# Stepwise changes to an antibody Fv designed against a Nocardia DUF6968 domain-containing protein

Target, a DUF6968 domain-containing protein from Nocardia: MPITWELGEPIAVRTLHRGEEAVTVEIGRPRPYMESEDFFCPFRIKGTELLDEGYTVGVDSVQALTLTLARIGDVLAASGDGYTYLGGEDLGFPRSSG

Starting Fv, with VH and VL each numbered sequentially: VH: QVQLVQSGAEVKKPGSSVKVSCKASGGGSSIPNLSWVRQAPGQGLEWMGWINTNSGETNYAQKFQGRVIITADESSNTAYMELNSLKSEDTAVYYCAKTPGYFVDAGHFYTYSWRNIWGQGTMVTVSS VL: DIVLTQTPLSLPVSLGDQASISCRSSQSLDDEYGNNGLHWYLQKPGQSPKLLIYKVSNRYSGVPDRFSGSGSGTDFTLKISRVEAEDLGVYFCSQYLPGSPPTFGAGTKLELK

The predicted pose of the binder on its target:
């Protein structure tokens, strides 16, 4: 079930490119998820306009962060946008399948 | 930026099938998750279904359940939409598209995407 | 499914006119943080739809500032401050609310008088 959330001040940021356009990946602080003992970790991917945003849920703040990093990797790959990081195709995010 | 290039126009007889292709080019090495949308002449847009190209999971509009098959071939960066048991009412332009929307994997992932990329459209005419 | 009702279905204008198109939804599209909402497309003859406005009021890249969107809940409006020839075509509202299939309004044809 989706929740209301804000990104807050990013705890981590990475700048990618698709062609000449700078695209910023922002990761928010993991926070308690609803009234459970779980955590969610929000993210946002934005170029000239907002491209993707979301969150993952984990059993603690570490798992939520780890799952969000993998989710970002998956979202970028599924976009088909041809992102580069530091001029290369390896964007440095983990993937859920690897 | 990714471009979606579709196969050419087709003329089909009632009762037959059509398979429209949608090739992703100009981006990364994988095809994006895609929807298929059609538009009958002079009519509005109608969502047919969607595929998650990583998992192969599909979701079809109730109207097309049982007649539509959406697939993807990662080796060729191509997605396909097959529509069976064609009727004259199926005459339309068929689009593949990456539209704004919401994607949920099983479990606890929640993602909104605001990308908007459409193929050029494929006219399918069903007539005797 | 969420039904989107557009009015008017045809909107004759002269170049330079203001234009206003309404879209009403069968249920609220509000999201406190803008994760869903109403979107607007323009389709010119022989072309695929082009995104103009996402999340009610945000102009997509390259869309002129004469286009603006507004609304909340179930009632939404697209405005064009000065219609130009390149603005003619069919305007659709759409929604992509989680848990529902995407749906589109029937369209509003913006055409010359």

All structures and binding outcomes described here came from computational prediction, and none was measured experimentally.

## 1. VH N54Y

VH N54Y was likely a setback for binding. In the starting design, the first reference, VH Asn54 of CDR-H2 only grazed target Ala78 and Arg95. With tyrosine there, the complex could not be modelled reliably. The larger ring may have been hard to accommodate, but such marginal contacts did little to explain the result.

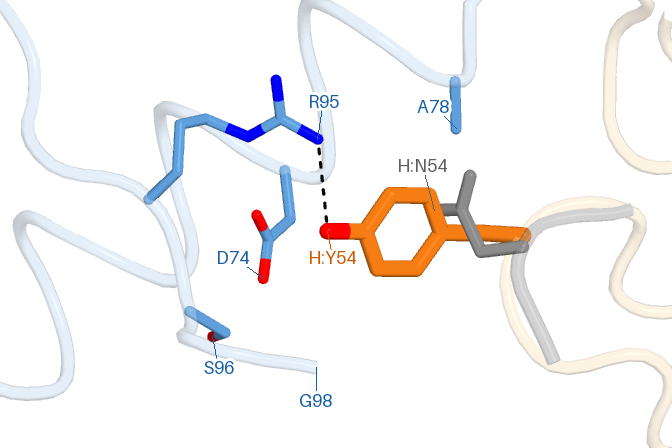
VH N54Y near target Ala78 and Arg95, with the old side chain gray, the new one orange and target residues blue. The close-ups each come from a single predicted structure, whose polar contacts are dashed; the description keeps to bonds found in a majority of the models.

## 2. VH N54K and R115Y

With VH N54K and R115Y, the predicted affinity for the target fell. VH Arg115 of CDR-H3 had formed salt bridges with target Asp52 and Asp81, hydrogen-bonded to Tyr83 and packed against Leu51 and Ser79, despite the nearby positive charge of target Arg18. The variant had no dependable pose. Removing a cation from between acidic residues was a plausible cause, though its effect could not be separated from that of VH Lys54.

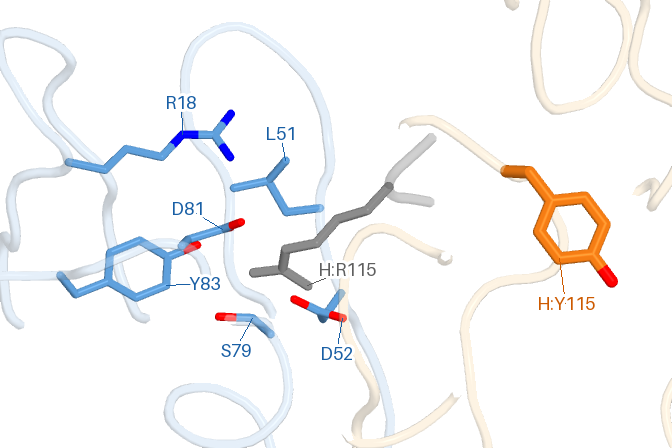
VH R115Y near target Asp52, Asp81 and Tyr83, with the variant overlaid on the reference pose.

## 3. VH T111W and Y112L

The pairing of VH T111W and Y112L was a predicted loss for binding. Within CDR-H3, Thr111 had hydrogen-bonded to target Arg71, and the backbone of Tyr112 to that of target Glu53. The variant's placement was uncertain. Tryptophan lacks threonine's hydroxyl and might have crowded the target helix bearing Arg71, but either change could have been responsible.

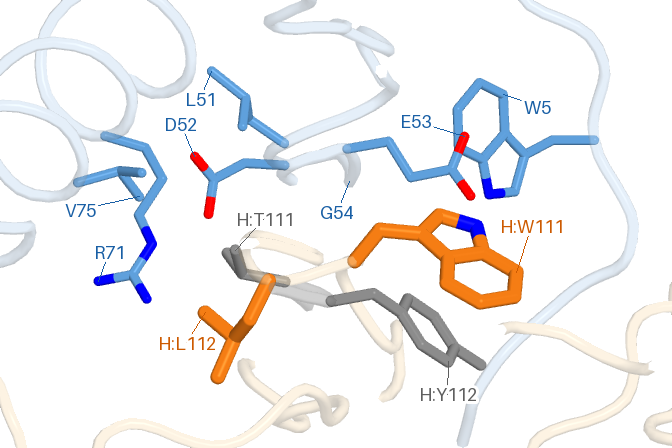
VH T111W and Y112L near target Glu53, Arg71 and Val75, with the variant superimposed on the reference pose.

## 4. VH S113N

The VH S113N variant was predicted to bind more loosely than the reference. Ser113 in CDR-H3 had made a hydrogen bond with target Asp52, and no trustworthy complex emerged once it was replaced. Asparagine can also donate hydrogen bonds, so the result suggested that the short reach of serine mattered in addition to its polarity.

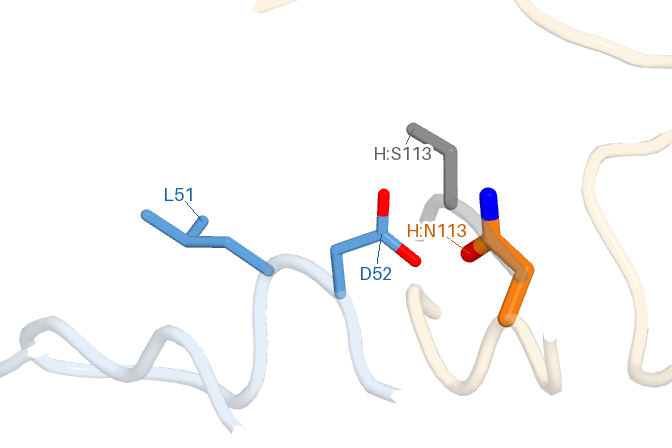
VH S113N beside target Leu51 and Asp52.

## 5. VH P32G

Relative to the reference, VH P32G strengthened the predicted association with the target. Like the proline it replaced, this CDR-H1 glycine only brushed target Ala78, Ser79 and Gly80. The gains appeared elsewhere: VH Lys98 hydrogen-bonded to the backbone of target Ser79, VH Thr111 packed against Val75, and VH Trp114 hydrogen-bonded to Glu53. Removing the rigid proline ring may have let the neighbouring loops settle against the target. This variant became the reference.

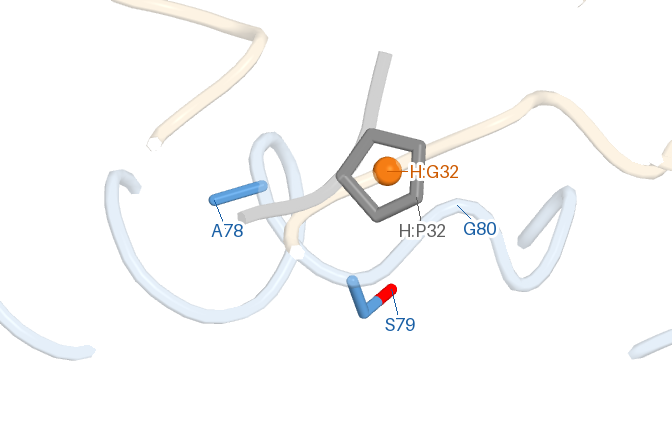
VH P32G next to target Ala78, Ser79 and Gly80.

## 6. VH R115H

VH R115H was computed to be strongly detrimental to binding. In the new reference, VH Arg115 retained its salt bridges to target Asp52 and Asp81 and hydrogen-bonded to Tyr83 and the Leu51 backbone. The histidine variant could not be positioned with confidence. Shorter and mostly uncharged at neutral pH, histidine was probably unable to span the aspartates or offset their charge.

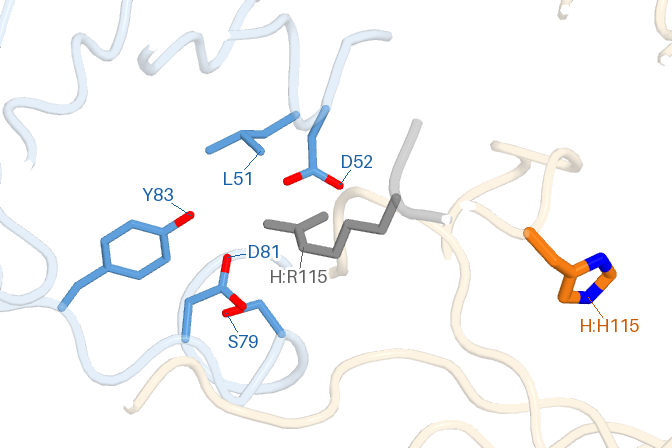
VH R115H among target Asp52, Asp81 and Tyr83, with the variant overlaid on the reference pose.

## 7. VH Y112G and R115K

Together, VH Y112G and R115K were likely a major setback for binding. VH Tyr112 had packed against target Glu53 as well as pairing with its backbone, while VH Arg115 had bridged Asp52 and Asp81. No reliable pose was obtained. Lysine preserved the charge but lacked the broad hydrogen-bonding guanidinium group, and glycine removed the ring and loosened the backbone. The variant therefore left open whether lysine alone would be tolerated.

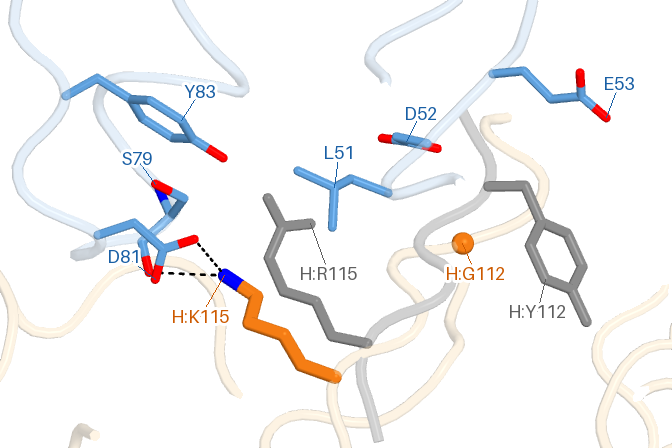
VH R115K and Y112G alongside target Asp52, Glu53 and Asp81.

## 8. VH G32H and Y112K

With VH G32H and Y112K, the modelled affinity dropped sharply. VH Gly32 had lain at the edge of target Ala78 to Gly80, and VH Tyr112 against Glu53. The binding mode became uncertain, even though lysine might in principle have paired with that glutamate. Histidine may have undone the freedom afforded by glycine, or the missing tyrosine ring may have mattered; the variant did not distinguish these possibilities.

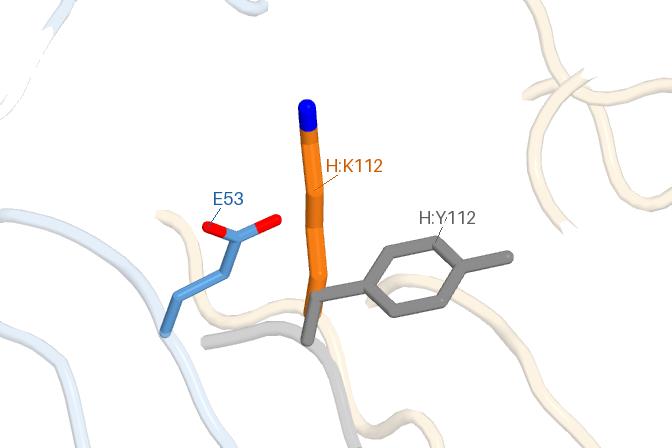
VH Y112K beside target Glu53.

## 9. VH Y112R and W114L

The combination of VH Y112R and W114L was a loss for predicted binding. VH Arg112 preserved the backbone pairing and packing with target Glu53, added a salt bridge to it, and packed on Trp5. VH Leu114 still paired with and packed on target Leu51, and its backbone hydrogen-bonded to Asp52, but it lacked tryptophan's packing on Leu50 and hydrogen bond to Glu53.

Elsewhere, VL Tyr60 gained a hydrogen bond to the target Glu49 backbone. VH Arg115 moved away from the like-charged Arg18 but lost its hydrogen bonds to Leu51 and Tyr83. The new salt bridge apparently did not compensate for the combined losses.

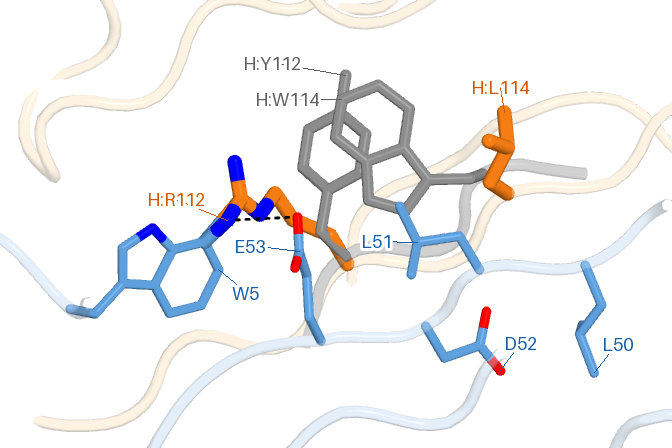
VH W114L and Y112R with target Trp5, Leu50, Leu51 and Glu53.

## 10. VH R115Y

VH R115Y, this time alone, was predicted to bind far more loosely than the reference. It removed the arginine that had engaged target Asp52, Asp81, Tyr83 and the Leu51 backbone, and left no well-defined complex. Together with the histidine result, this suggested that a polar ring could not stand in for a long, positively charged side chain at this acidic site.

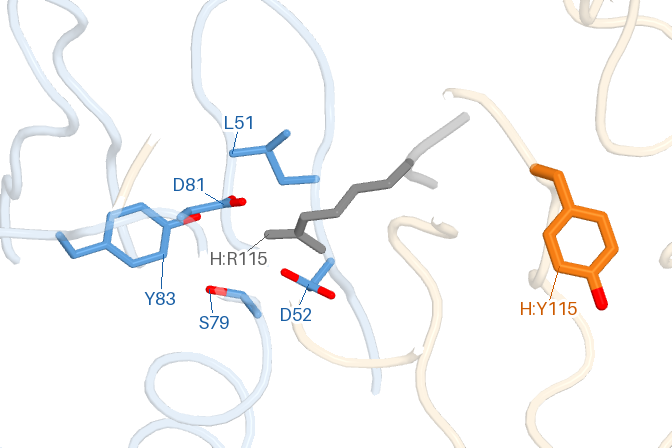
VH R115Y near target Leu51, Asp52 and Asp81, with the variant superimposed on the reference pose.

## 11. VH N33I and VL K55H

Relative to the reference, VH N33I with VL K55H greatly weakened the computed association. VH Asn33 in CDR-H1 had made a backbone hydrogen bond with target Ala78, and VL Lys55 in CDR-L2 a salt bridge with Glu53. The variant could not be placed reliably. Histidine would be a poor partner for the glutamate, and branched isoleucine might have distorted CDR-H1, but neither change was tested alone.

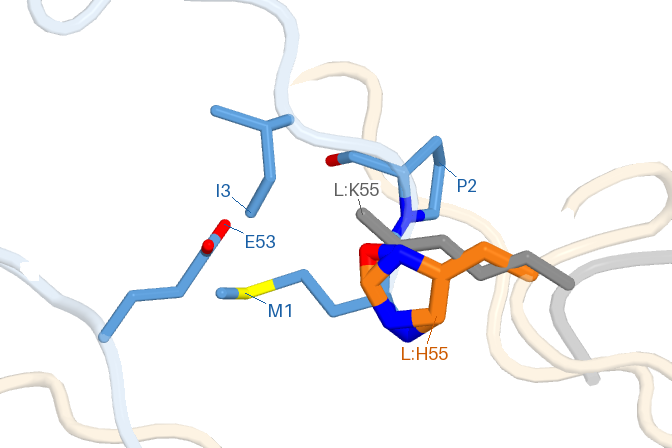
VL K55H near target Glu53 and the N-terminal Met1, Pro2 and Ile3.

## 12. VH W114Y

VH W114Y was computed to be strongly beneficial to binding. Tyrosine preserved tryptophan's packing on target Leu50 and Leu51, its backbone pairing with Leu51 and its hydrogen bond to Glu53, and it also packed against Glu53. VH Tyr110 gained packing on target Trp5, while VH Arg115 lost its hydrogen bond to the Leu51 backbone.

A smaller ring with a hydroxyl appeared to suit this mixed hydrophobic and acidic surface, although the modest shift in contacts only partly explained so large a gain. The change was carried forward into a new reference.

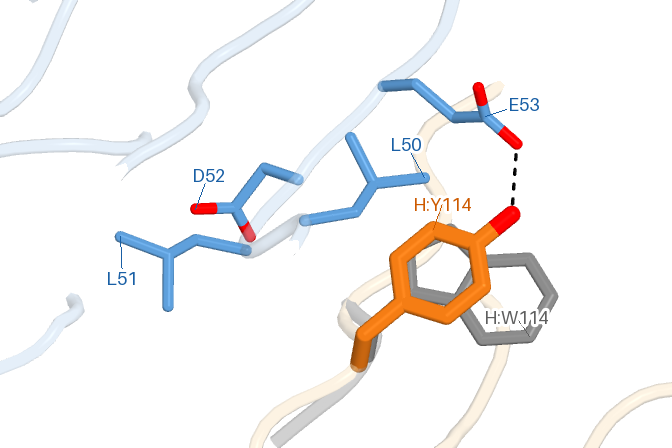
VH W114Y against target Leu50, Leu51 and Glu53.

## 13. VH G28S and Y110L

VH G28S together with Y110L was likely an improvement in binding. In CDR-H1, Ser28 maintained glycine's backbone hydrogen bond with target Gly80 and added packing against it. In CDR-H3, Leu110 lost tyrosine's contact with target Gly54 but still packed on Trp5 and Tyr55 and paired with the Tyr55 backbone, suggesting that an aliphatic side chain sufficed there.

VH Val2 now packed on target Asp81 and VH Tyr112 on Trp5, and VH Ser113 regained its hydrogen bond to Asp52. VH Tyr114 lost its packing on Leu51, and VH Arg115 its bond to Tyr83. The gain could not be assigned to either change, and both were retained in the reference.

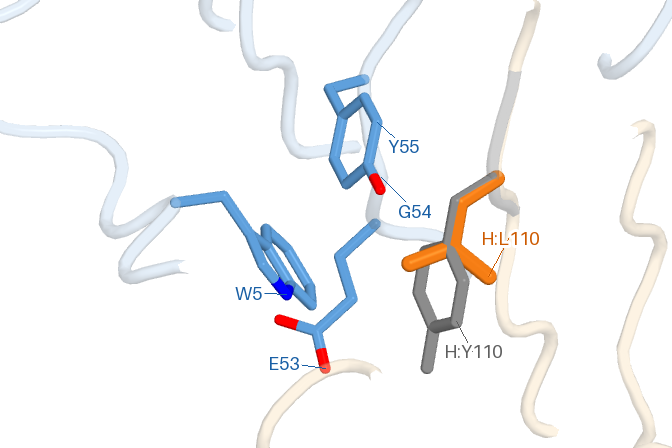
VH Y110L beside target Trp5, Gly54 and Tyr55.

## 14. VH Y112F and VL Y33F

With VH Y112F and VL Y33F, the predicted affinity fell steeply. Each change removed only a hydroxyl. VH Phe112 still paired with the target Glu53 backbone but no longer packed on Trp5. In CDR-L1, VL Tyr33 had hydrogen-bonded through its backbone to target Trp5, whereas VL Phe33 packed against target Tyr33, Met34 and Tyr55.

VH Ser28 also lost contact with target Gly80, and VH Val2 with Asp81. New packing of VH Tyr114 on Leu51 and Asp52, and a restored bond from VH Arg115 to Tyr83, apparently did not compensate. The contacts did not reveal which hydroxyl mattered.

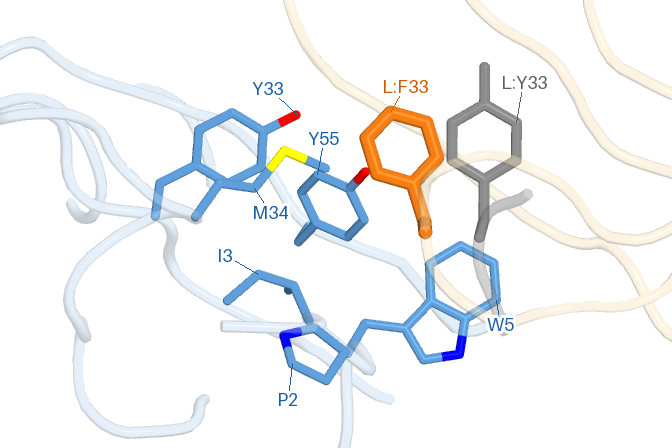
VL Y33F near target Trp5, Tyr33, Met34 and Tyr55.

## 15. VH K98G

VH K98G was a large loss for predicted binding. Lys98, at the base of CDR-H3, had hydrogen-bonded to the backbone of target Ser79, whereas glycine made no persistent contact. VH Ser28 and Val2 again disengaged from target Gly80 and Asp81, although VH Tyr114 and VL Tyr54 gained packing on Leu51, and VH Arg115 on Leu50. The lysine may have secured the binder at the end of the target helix, where exposed backbone carbonyls favor a positive hydrogen-bond donor.

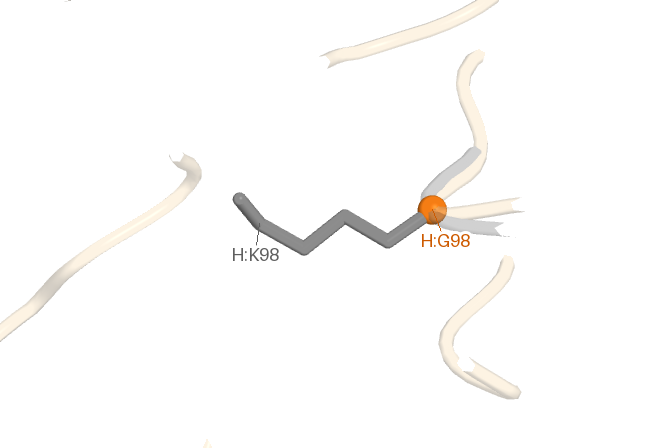
VH K98G, with the reference binder overlaid on the variant's pose and no target residue near enough to be drawn.

## Final design and the preferences of the target

The best design was variant 13, which carried VH G28S, P32G, Y110L and W114Y. Its interface was modelled with confidence, and its predicted binding was far better than that of the starting Fv.

Final Fv: VH: QVQLVQSGAEVKKPGSSVKVSCKASGGSSSIGNLSWVRQAPGQGLEWMGWINTNSGETNYAQKFQGRVIITADESSNTAYMELNSLKSEDTAVYYCAKTPGYFVDAGHFLTYSYRNIWGQGTMVTVSS VL: DIVLTQTPLSLPVSLGDQASISCRSSQSLDDEYGNNGLHWYLQKPGQSPKLLIYKVSNRYSGVPDRFSGSGSGTDFTLKISRVEAEDLGVYFCSQYLPGSPPTFGAGTKLELK

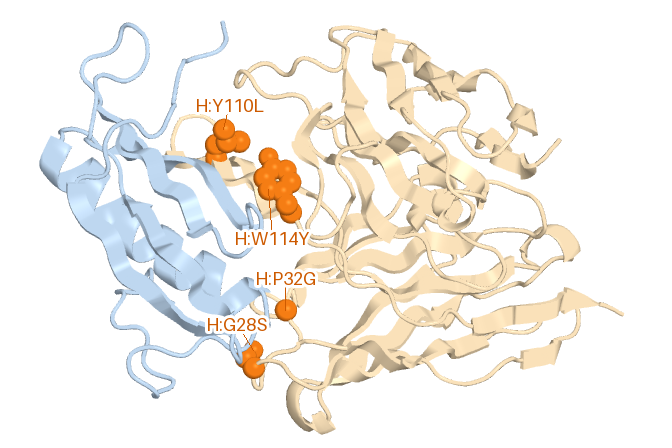
The whole final complex, with the target pale blue, the binder pale orange and side chains differing from the start as orange spheres.

The predictions favored a CDR-H3 that ran antiparallel to the target strand, with the backbones of VH His108, Leu110, Tyr112 and Tyr114 pairing with target Val57, Tyr55, Glu53 and Leu51, respectively. Along this strand, they favored a hydrophobic side chain at VH 110 against target Trp5 and Tyr55, and tyrosine at VH 114 against Leu50 and Glu53. VH Phe109 packed on target Thr56 and Arg71, and VH Thr111 supplied a hydroxyl for Arg71.

The acidic target residues were best served by a small hydroxyl at VH 113 for Asp52 and arginine at VH 115 for Asp52 and Asp81, with VL Lys55 pairing with Glu53. Around target Ala78 to Gly80, the models favored lysine at VH 98, glycine at VH 32 and backbone hydrogen bonds from VH Ser28 and Asn33.

The predictions argued most strongly against a ring in place of VH Arg115 and against removing the VH Lys98 side chain. Asparagine at VH 113 and tyrosine at VH 54 were also disfavored. Every variant that replaced VH Tyr112 fared worse, but each carried a second change, so keeping that tyrosine was a precaution rather than a demonstrated requirement.